# Editing a minibinder against a VOC domain-containing protein

The starting design is a 70-residue minibinder that rests its first and third helices, and nearby loops, against a VOC domain-containing protein. Structures and binding outcomes here are all computed, not measured.

Target: MDIKNIDHIVLSVADVDASVKFYEEVLGMQAFCFTGADGQERKAVKFGATKINFHDLRAPVKPNAKNMTAGSADICLICAQPLEEILEELKSKGVAPIDGIVARSGANGKIRSLYLRDPDGNLLELSNYV

Starting binder: MNLVDQFFDALQRAQRALREGNLRRARRFLRRMRRLLAEIEGAGSLAEFYLEILRQHIRRFAAEFRAAQQ

This is the structural model for those sequences.
């Protein structure tokens, strides 16, 4: 078996529209819709070669994680822009990081990171490789 | 600690207290969320759509708390 990449992740959320708005307007991801297997419209965001699907906590989509809990995700995203520029962008959008810029270890070496909370309190780490 | 981070900490603690049946602690953290939101609003630095997200968290939890008292 040779796993190449994470294709997508699923976040369990309290309000799908609020999540889409945040990931699109604050993080610059591309919002889109698709039709699920049950014929219902689902909302997602794309970035790079990956997407995030949003599952409403009150209307679970099967199959699903056994413990659907808002705010349980901790995600590190590698950013193309320097974190100093990202800080200014976040400030202009009225979103404050909770920590950073600090040194951390990534999968392929040292990174610099800042952290913020999404609409459900998920931890988002935004990073540059050193 | 950032005020938004404190808000989500209070929310998590409120939800845990409610799951454990500790209504007194759940009420304490509900009050803390309300105080933190007022402080965040007074600071004037957070976008309105984000403030509405936090308000909705309080409304949702308050409804769950009321249901648990019955």
């Amino acid at each position: 078996m040779d796993i190449k990449n994470i294709d997508h992740i699923v976040l369990s959320v309290a309000d799908v529209d609020a999540s889409v708005k945040f990931y699109e307007e604050v993080l610059g991801m591309q919002a889109f819709c698709f039709t699920g297997a049950d014929g219902q419209e689902r909302k997602a965001v794309k970035f790079g070669a990956t997407k995030i699907n949003f599952h409403d906590l009150r209307a679970p989509v099967k199959p699903n994680a056994k413990n659907m809990t808002a705010g349980s995700a901790d995600i590190c995203l590698i950013c193309a822009q320097p974190l100093e520029e990202i800080l200014e962008e976040l400030k202009s959008k009225g979103v404050a990081p909770i920590d950073g810029i600090v040194a951390r270890s990534g999968a392929n070496g040292k990174i610099r990171s800042l952290y913020l909370r999404d609409p459900d309190g998920n931890l988002l780490e935004l990073s540059n490789y050193v | 600690m950032n005020l938004v981070d404190q808000f989500f900490d209070a929310l998590q603690r409120a939800q845990r207290a409610l799951r454990e049946g500790n209504l007194r602690r759940a009420r304490r953290f509900l009050r803390r969320m309300r105080r933190l939101l007022a402080e965040i609003e007074g600071a004037g630095s957070l976008a309105e759509f984000y403030l509405e997200i936090l308000r909705q968290h309080i409304r949702r939890f308050a409804a769950e708390f009321r249901a648990a008292q019955q």

On the binder's first helix, Phe8 lies against target residues Arg117, Pro119, Asp120 and Gly121, while Asp5 forms a salt bridge with target Arg117. From the third helix, Phe49 meets target Lys21 and Val26, Tyr50 meets target Phe22, Val95 and Arg117, and Ile53 and His57 meet target Pro119. The binder's loop residues Asn2 and Ala47 hydrogen-bond to the backbone of target Pro97 and Gly94, respectively.

Each step edits the template, meaning the best binder so far, and is compared with it.

## Step 1: phenylalanine 8 to leucine, alanine 47 to methionine, glutamate 64 to isoleucine

Q: Suppose these edits go in. What happens to predicted binding?

A: It decreases sharply, and no reliable pose emerges. Leucine lacks the flat ring that lies against target Arg117 and Pro119, and methionine may crowd target Gly94. Glu64 has no lasting contact to lose. The edits' effects cannot be separated.

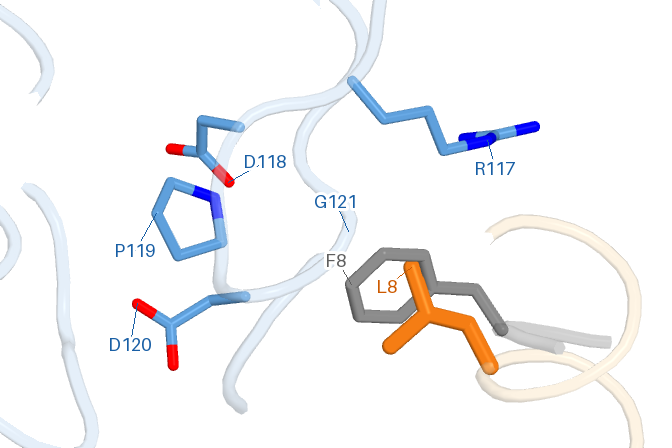
Phenylalanine 8 to leucine beside target Arg117 to Gly121, with the old side chain gray, the new one orange and target residues blue. Only one of the repeated predictions is pictured each time, with dashes for its possible hydrogen bonds; a bond that most other predictions lack is treated as absent in the text.

## Step 2: serine 45 to threonine

Q: Does this edit compromise predicted binding?

A: No, it is essentially intact. Either small hydroxyl side chain only grazes target Gly94 from this loop. The template keeps serine.

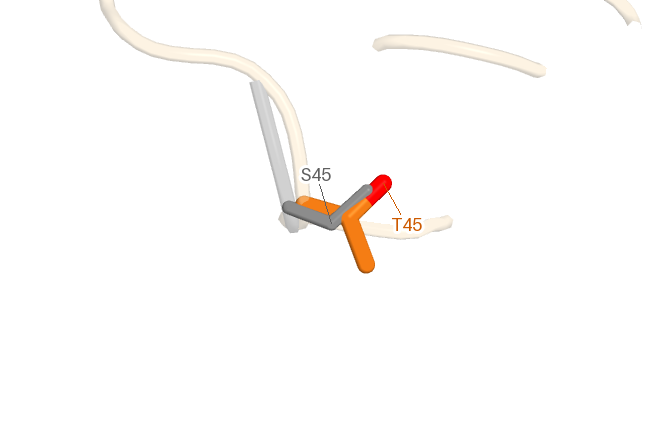
Serine 45 to threonine, with no target residue near enough to draw.

## Step 3: phenylalanine 8 to methionine, phenylalanine 49 to tryptophan, glutamine 56 to histidine

Q: Are these edits a help, a hindrance or neither?

A: A large hindrance to predicted binding, leaving no trustworthy pose. The ring against target Pro119 becomes a flexible chain, and the ring against target Val26 grows. Gln56 lacks a regular partner. This step alone cannot assign blame.

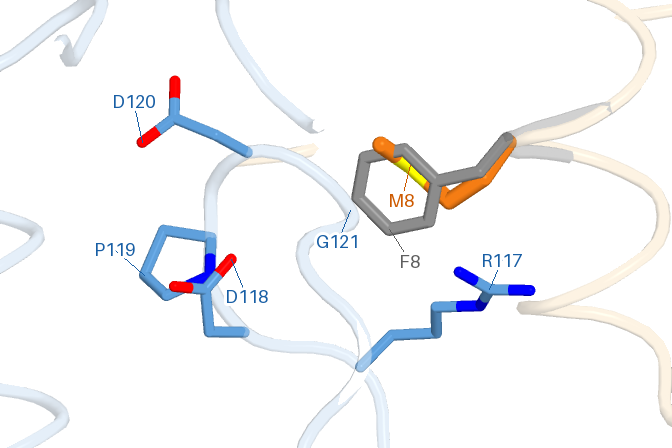
Phenylalanine 8 to methionine, overlaid on the template's pose beside target Arg117 to Gly121.

## Step 4: histidine 57 to valine

Q: Would the binder be expected to bind better or worse?

A: Much worse, with no dependable placement. His57, on the third helix, hydrogen-bonds to the backbone of target Pro119. Valine's short, nonpolar side chain cannot, which probably explains the loss.

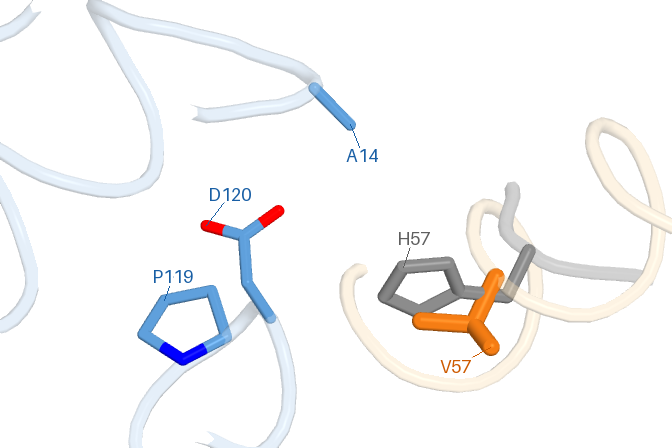
Histidine 57 to valine near target Ala14, Pro119 and Asp120.

## Step 5: phenylalanine 8 to tryptophan, phenylalanine 49 to isoleucine, isoleucine 53 to leucine

Q: Is this variant's predicted binding better, worse or a tie?

A: Worse, by a wide margin, and its pose is uncertain. All the replacements are hydrophobic, but they reshape the surfaces facing target Pro119, Lys21 and Val26. Hydrophobicity alone seems insufficient.

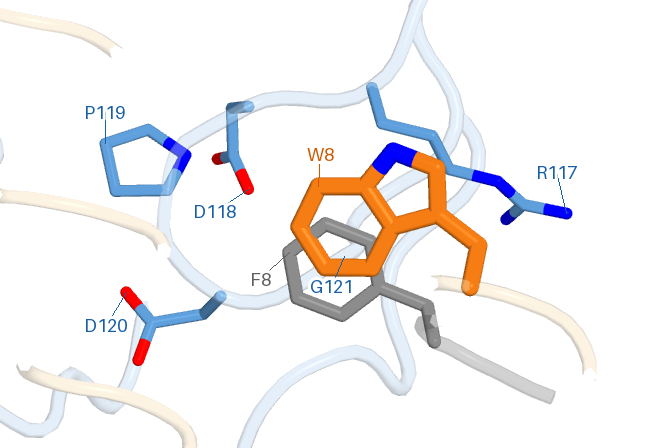
Phenylalanine 8 to tryptophan beside target Arg117 to Gly121.

## Step 6: arginine 59 to glutamate

Q: What happens to predicted binding after this charge reversal?

A: It stays about level. Neither residue engages the target consistently from this spot on the third helix. Binder Tyr50 loses its contact with target Phe22, at no evident cost. The template keeps arginine.

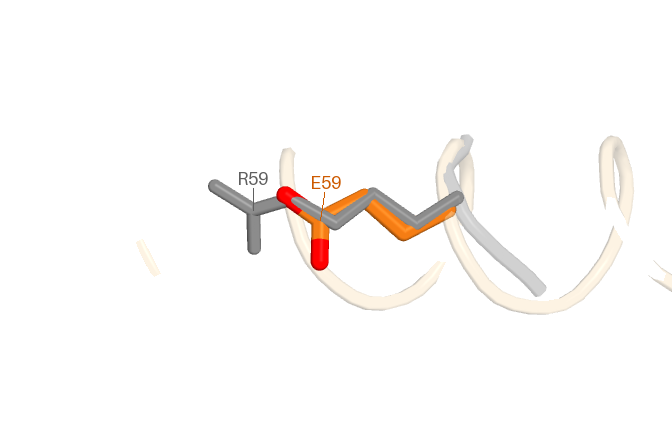
Arginine 59 to glutamate, with no target residue in range.

## Step 7: phenylalanine 49 to leucine

Q: Does this edit compromise predicted binding?

A: Yes, severely, and no convincing pose remains. Phe49 rests on Lys21 and Val26 of a target helix. Leucine is smaller and lacks a ring, so it probably covers too little of that patch.

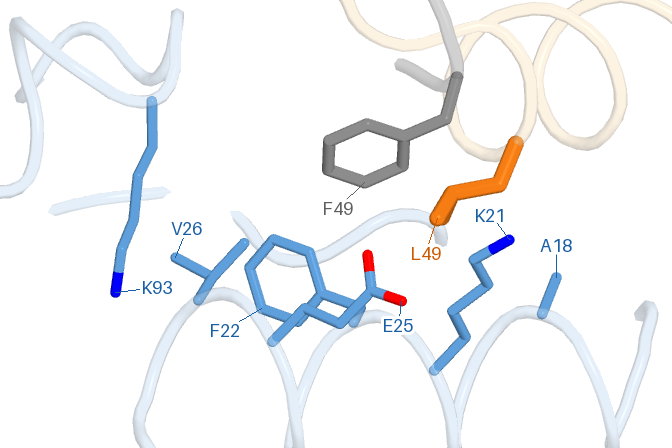
Phenylalanine 49 to leucine near target Lys21, Phe22, Val26 and Lys93.

## Step 8: phenylalanine 8 to methionine

Q: On its own, is this edit a help, a hindrance or neither?

A: A major hindrance, with no reliable pose predicted. The stretch from target Arg117 to Gly121 apparently suits a rigid ring more than a flexible chain. This edit could by itself account for step 3.

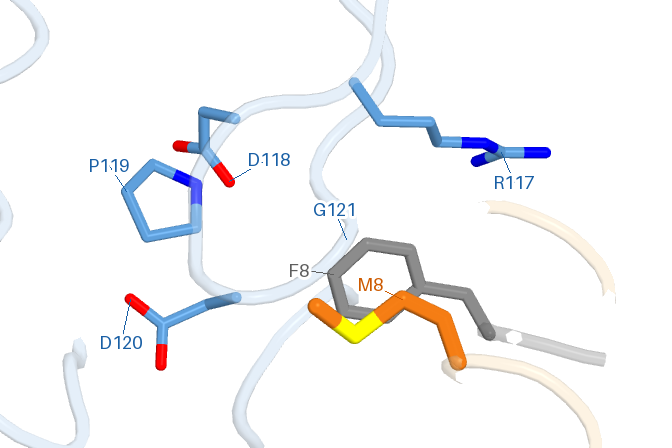
Phenylalanine 8 to methionine beside target Arg117 to Gly121.

## Step 9: asparagine 2 to lysine, aspartate 5 to glutamate, phenylalanine 49 to leucine

Q: Is binding expected to be better or worse?

A: Far worse, without a credible pose. Lysine may lose the hydrogen bond to target Pro97, and the longer glutamate may shift the salt bridge to target Arg117. But leucine 49 is damaging alone, so the other edits cannot be judged.

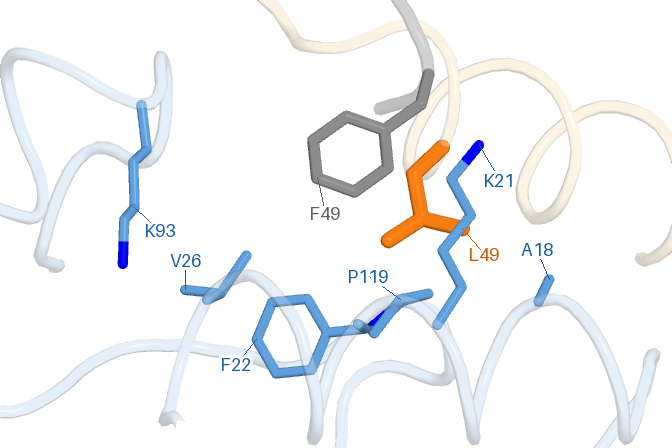
Phenylalanine 49 to leucine near target Ala18, Lys21, Phe22 and Val26.

## Step 10: glutamine 56 to glycine

Q: Is the prediction better, worse or a tie?

A: Tie. Glycine can weaken a helix, but neither it nor glutamine holds a contact with the target here. The template keeps glutamine.

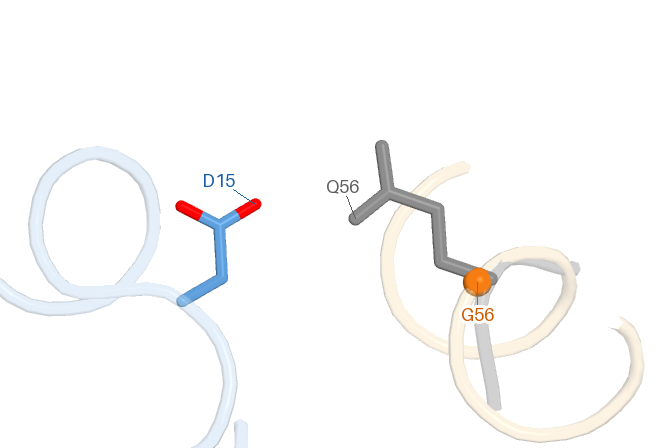
Glutamine 56 to glycine near target Asp15.

## Step 11: aspartate 5 to leucine, phenylalanine 8 to tyrosine, alanine 47 to glutamate

Q: What happens to predicted binding with these edits?

A: It falls steeply, and the pose becomes unreliable. Leucine cannot form the salt bridge to target Arg117, tyrosine adds a hydroxyl to a closely packed ring, and glutamate brings bulk and charge toward target Gly94. Any could contribute.

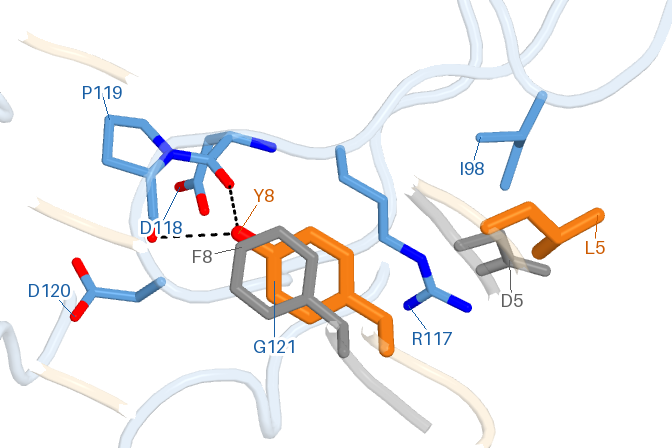
Phenylalanine 8 to tyrosine and aspartate 5 to leucine near target Ile98 and Arg117 to Gly121.

## Step 12: serine 45 to lysine, leucine 46 to threonine, phenylalanine 49 to tryptophan

Q: Do these edits compromise predicted binding?

A: They don't; they strengthen it, and this variant becomes the template. Trp49 keeps the contacts with target Lys21 and Val26 and also reaches target Phe22. In the binder's loop, Lys45 now brushes target Val95 as well as Gly94, while Thr46 brushes only target Gly94. The broader ring is a plausible cause, but it is not tested alone.

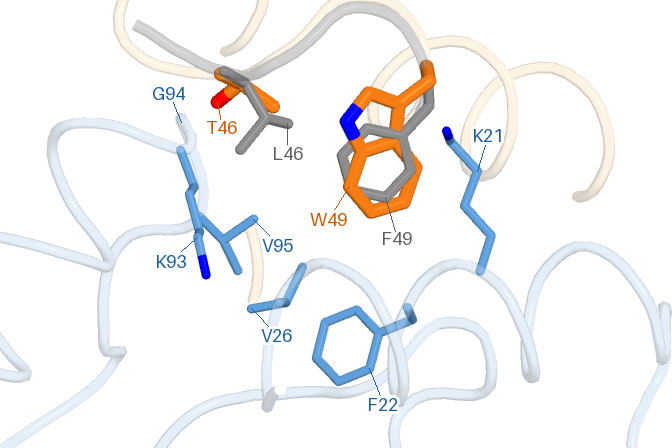
Phenylalanine 49 to tryptophan and leucine 46 to threonine near target Lys21, Phe22, Val26, Gly94 and Val95.

## Step 13: isoleucine 53 to valine

Q: Is this edit a help, a hindrance or neither?

A: A help to predicted binding, so valine joins the template. Before the edit, Ile53 touches target Ala18 and Pro119; Val53 touches only the proline. The shorter side chain may let the third helix settle more comfortably, though the contacts do not establish this.

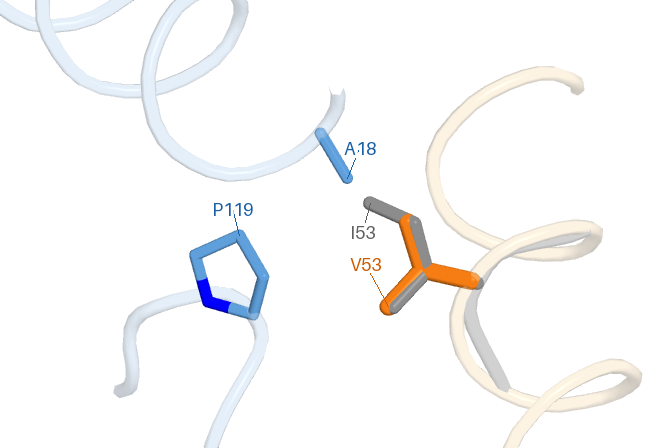
Isoleucine 53 to valine near target Ala18 and Pro119.

## Step 14: aspartate 5 to asparagine, glutamine 12 to glutamate, tryptophan 49 to arginine

Q: Is binding expected to be better or worse?

A: Much worse, with no secure pose. Asparagine removes the charge paired with target Arg117. Arginine replaces the ring on target Phe22 and Val26 and brings positive charge near target Lys21. Gln12 has no persistent contact, so the other two edits are likelier causes.

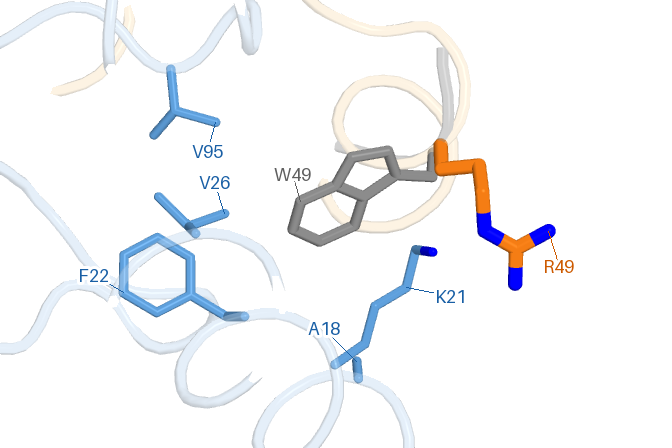
Tryptophan 49 to arginine, overlaid on the template's pose near target Lys21, Phe22 and Val26.

## Step 15: leucine 51 to valine

Q: Is the prediction better, worse or a tie?

A: Better, and the edit is carried forward. Neither residue has a stable target contact, but the binder's neighboring Tyr50 gains a hydrogen bond to the backbone of target Asp118. The benefit may be indirect, through a small adjustment of the third helix.

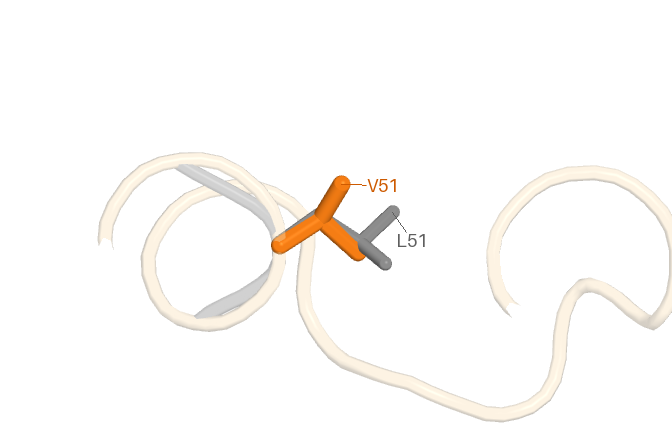
Leucine 51 to valine, with no target residue close enough to show.

## Step 16: isoleucine 40 to threonine

Q: What happens to predicted binding with this edit?

A: It stays put, more or less. On the binder's second helix, neither the hydrophobic residue nor its polar replacement engages the target steadily. The template keeps isoleucine.

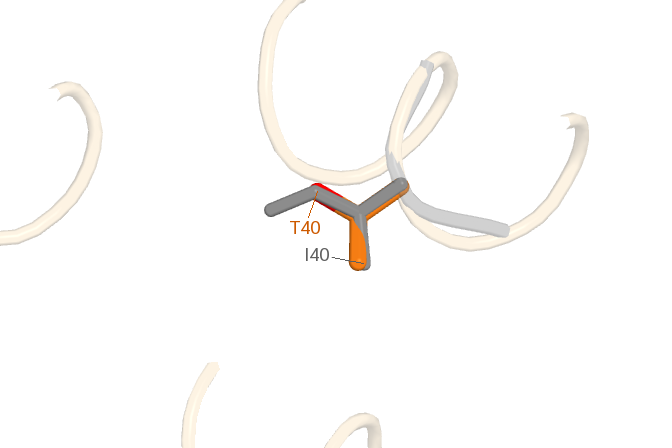
Isoleucine 40 to threonine, with no target residue nearby.

## Step 17: alanine 47 to isoleucine, tyrosine 50 to tryptophan, valine 53 to phenylalanine

Q: Do these edits compromise predicted binding?

A: Yes, heavily, and the binder finds no clear pose. Each adds bulk at a contact, possibly crowding target Gly94, Phe22 or Pro119. Tryptophan also lacks the hydroxyl suited to bonding with the backbone of target Arg117 and Asp118.

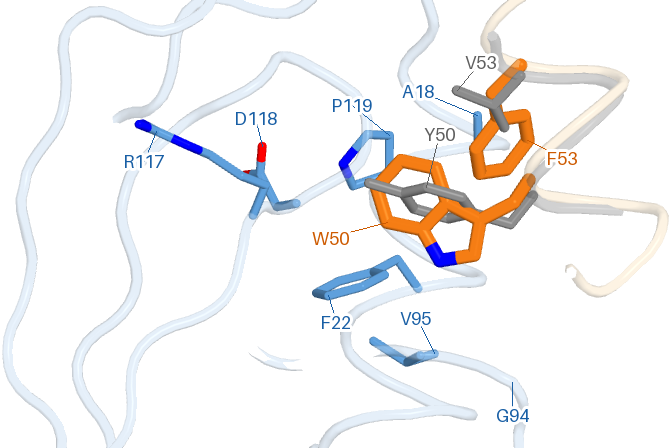
Tyrosine 50 to tryptophan and valine 53 to phenylalanine near target Ala18, Phe22, Val95 and Arg117 to Pro119.

## Step 18: threonine 46 to arginine, alanine 47 to aspartate, tyrosine 50 to glycine

Q: Are these edits a help, a hindrance or neither?

A: A serious hindrance to predicted binding, with no reliable pose. Glycine removes the side chain that packs against target Phe22 and Val95 and bonds to the target backbone. That loss is a likely cause, though the new charges near target Gly94 may also matter.

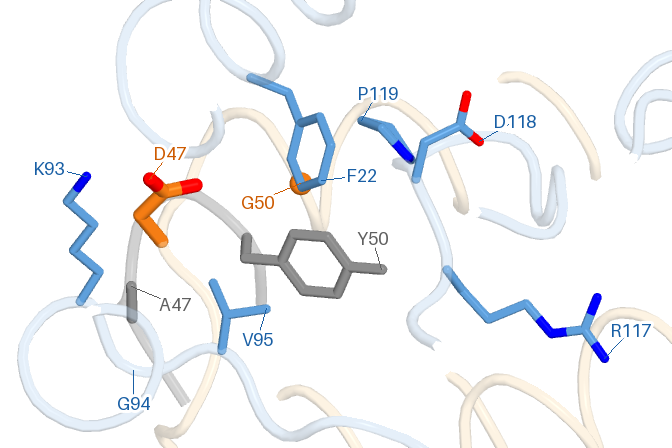
Tyrosine 50 to glycine and alanine 47 to aspartate near target Phe22, Gly94, Val95, Arg117 and Asp118.

## The resulting design

The best design is the template from step 15, carrying Lys45, Thr46, Trp49, Val51 and Val53. Its interface is confidently modelled, and it is predicted to bind far better than the start.

Final binder: MNLVDQFFDALQRAQRALREGNLRRARRFLRRMRRLLAEIEGAGKTAEWYVEVLRQHIRRFAAEFRAAQQ

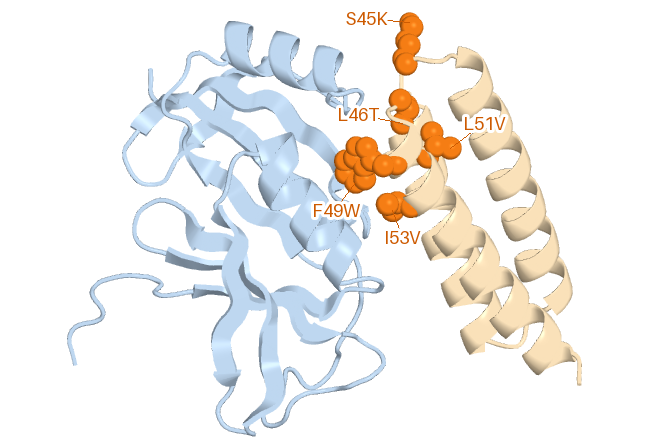
The final complex, with the target pale blue, the binder pale orange and side chains that differ from the start as orange spheres.

## What this target wants

The predictions favor phenylalanine at binder position 8, against target Arg117 and Pro119 to Gly121, and a broad aromatic ring at 49, over target Lys21, Phe22 and Val26. They favor histidine at 57 to hydrogen-bond with target Pro119, and the compact valine over isoleucine at 53 and over leucine at 51.

They also support keeping the binder's Tyr50 for packing and backbone bonding, Asp5 for its salt bridge, Ala47 for its close approach to target Gly94, and Asn2 for its bond to target Pro97. That evidence is weaker, since these positions change only in combinations.

The edits most clearly disfavored are methionine at 8, leucine at 49 and valine at 57. Added bulk at 47 or 53 is also suspect, while the single edits at 40, 45, 56 and 59 make little predicted difference.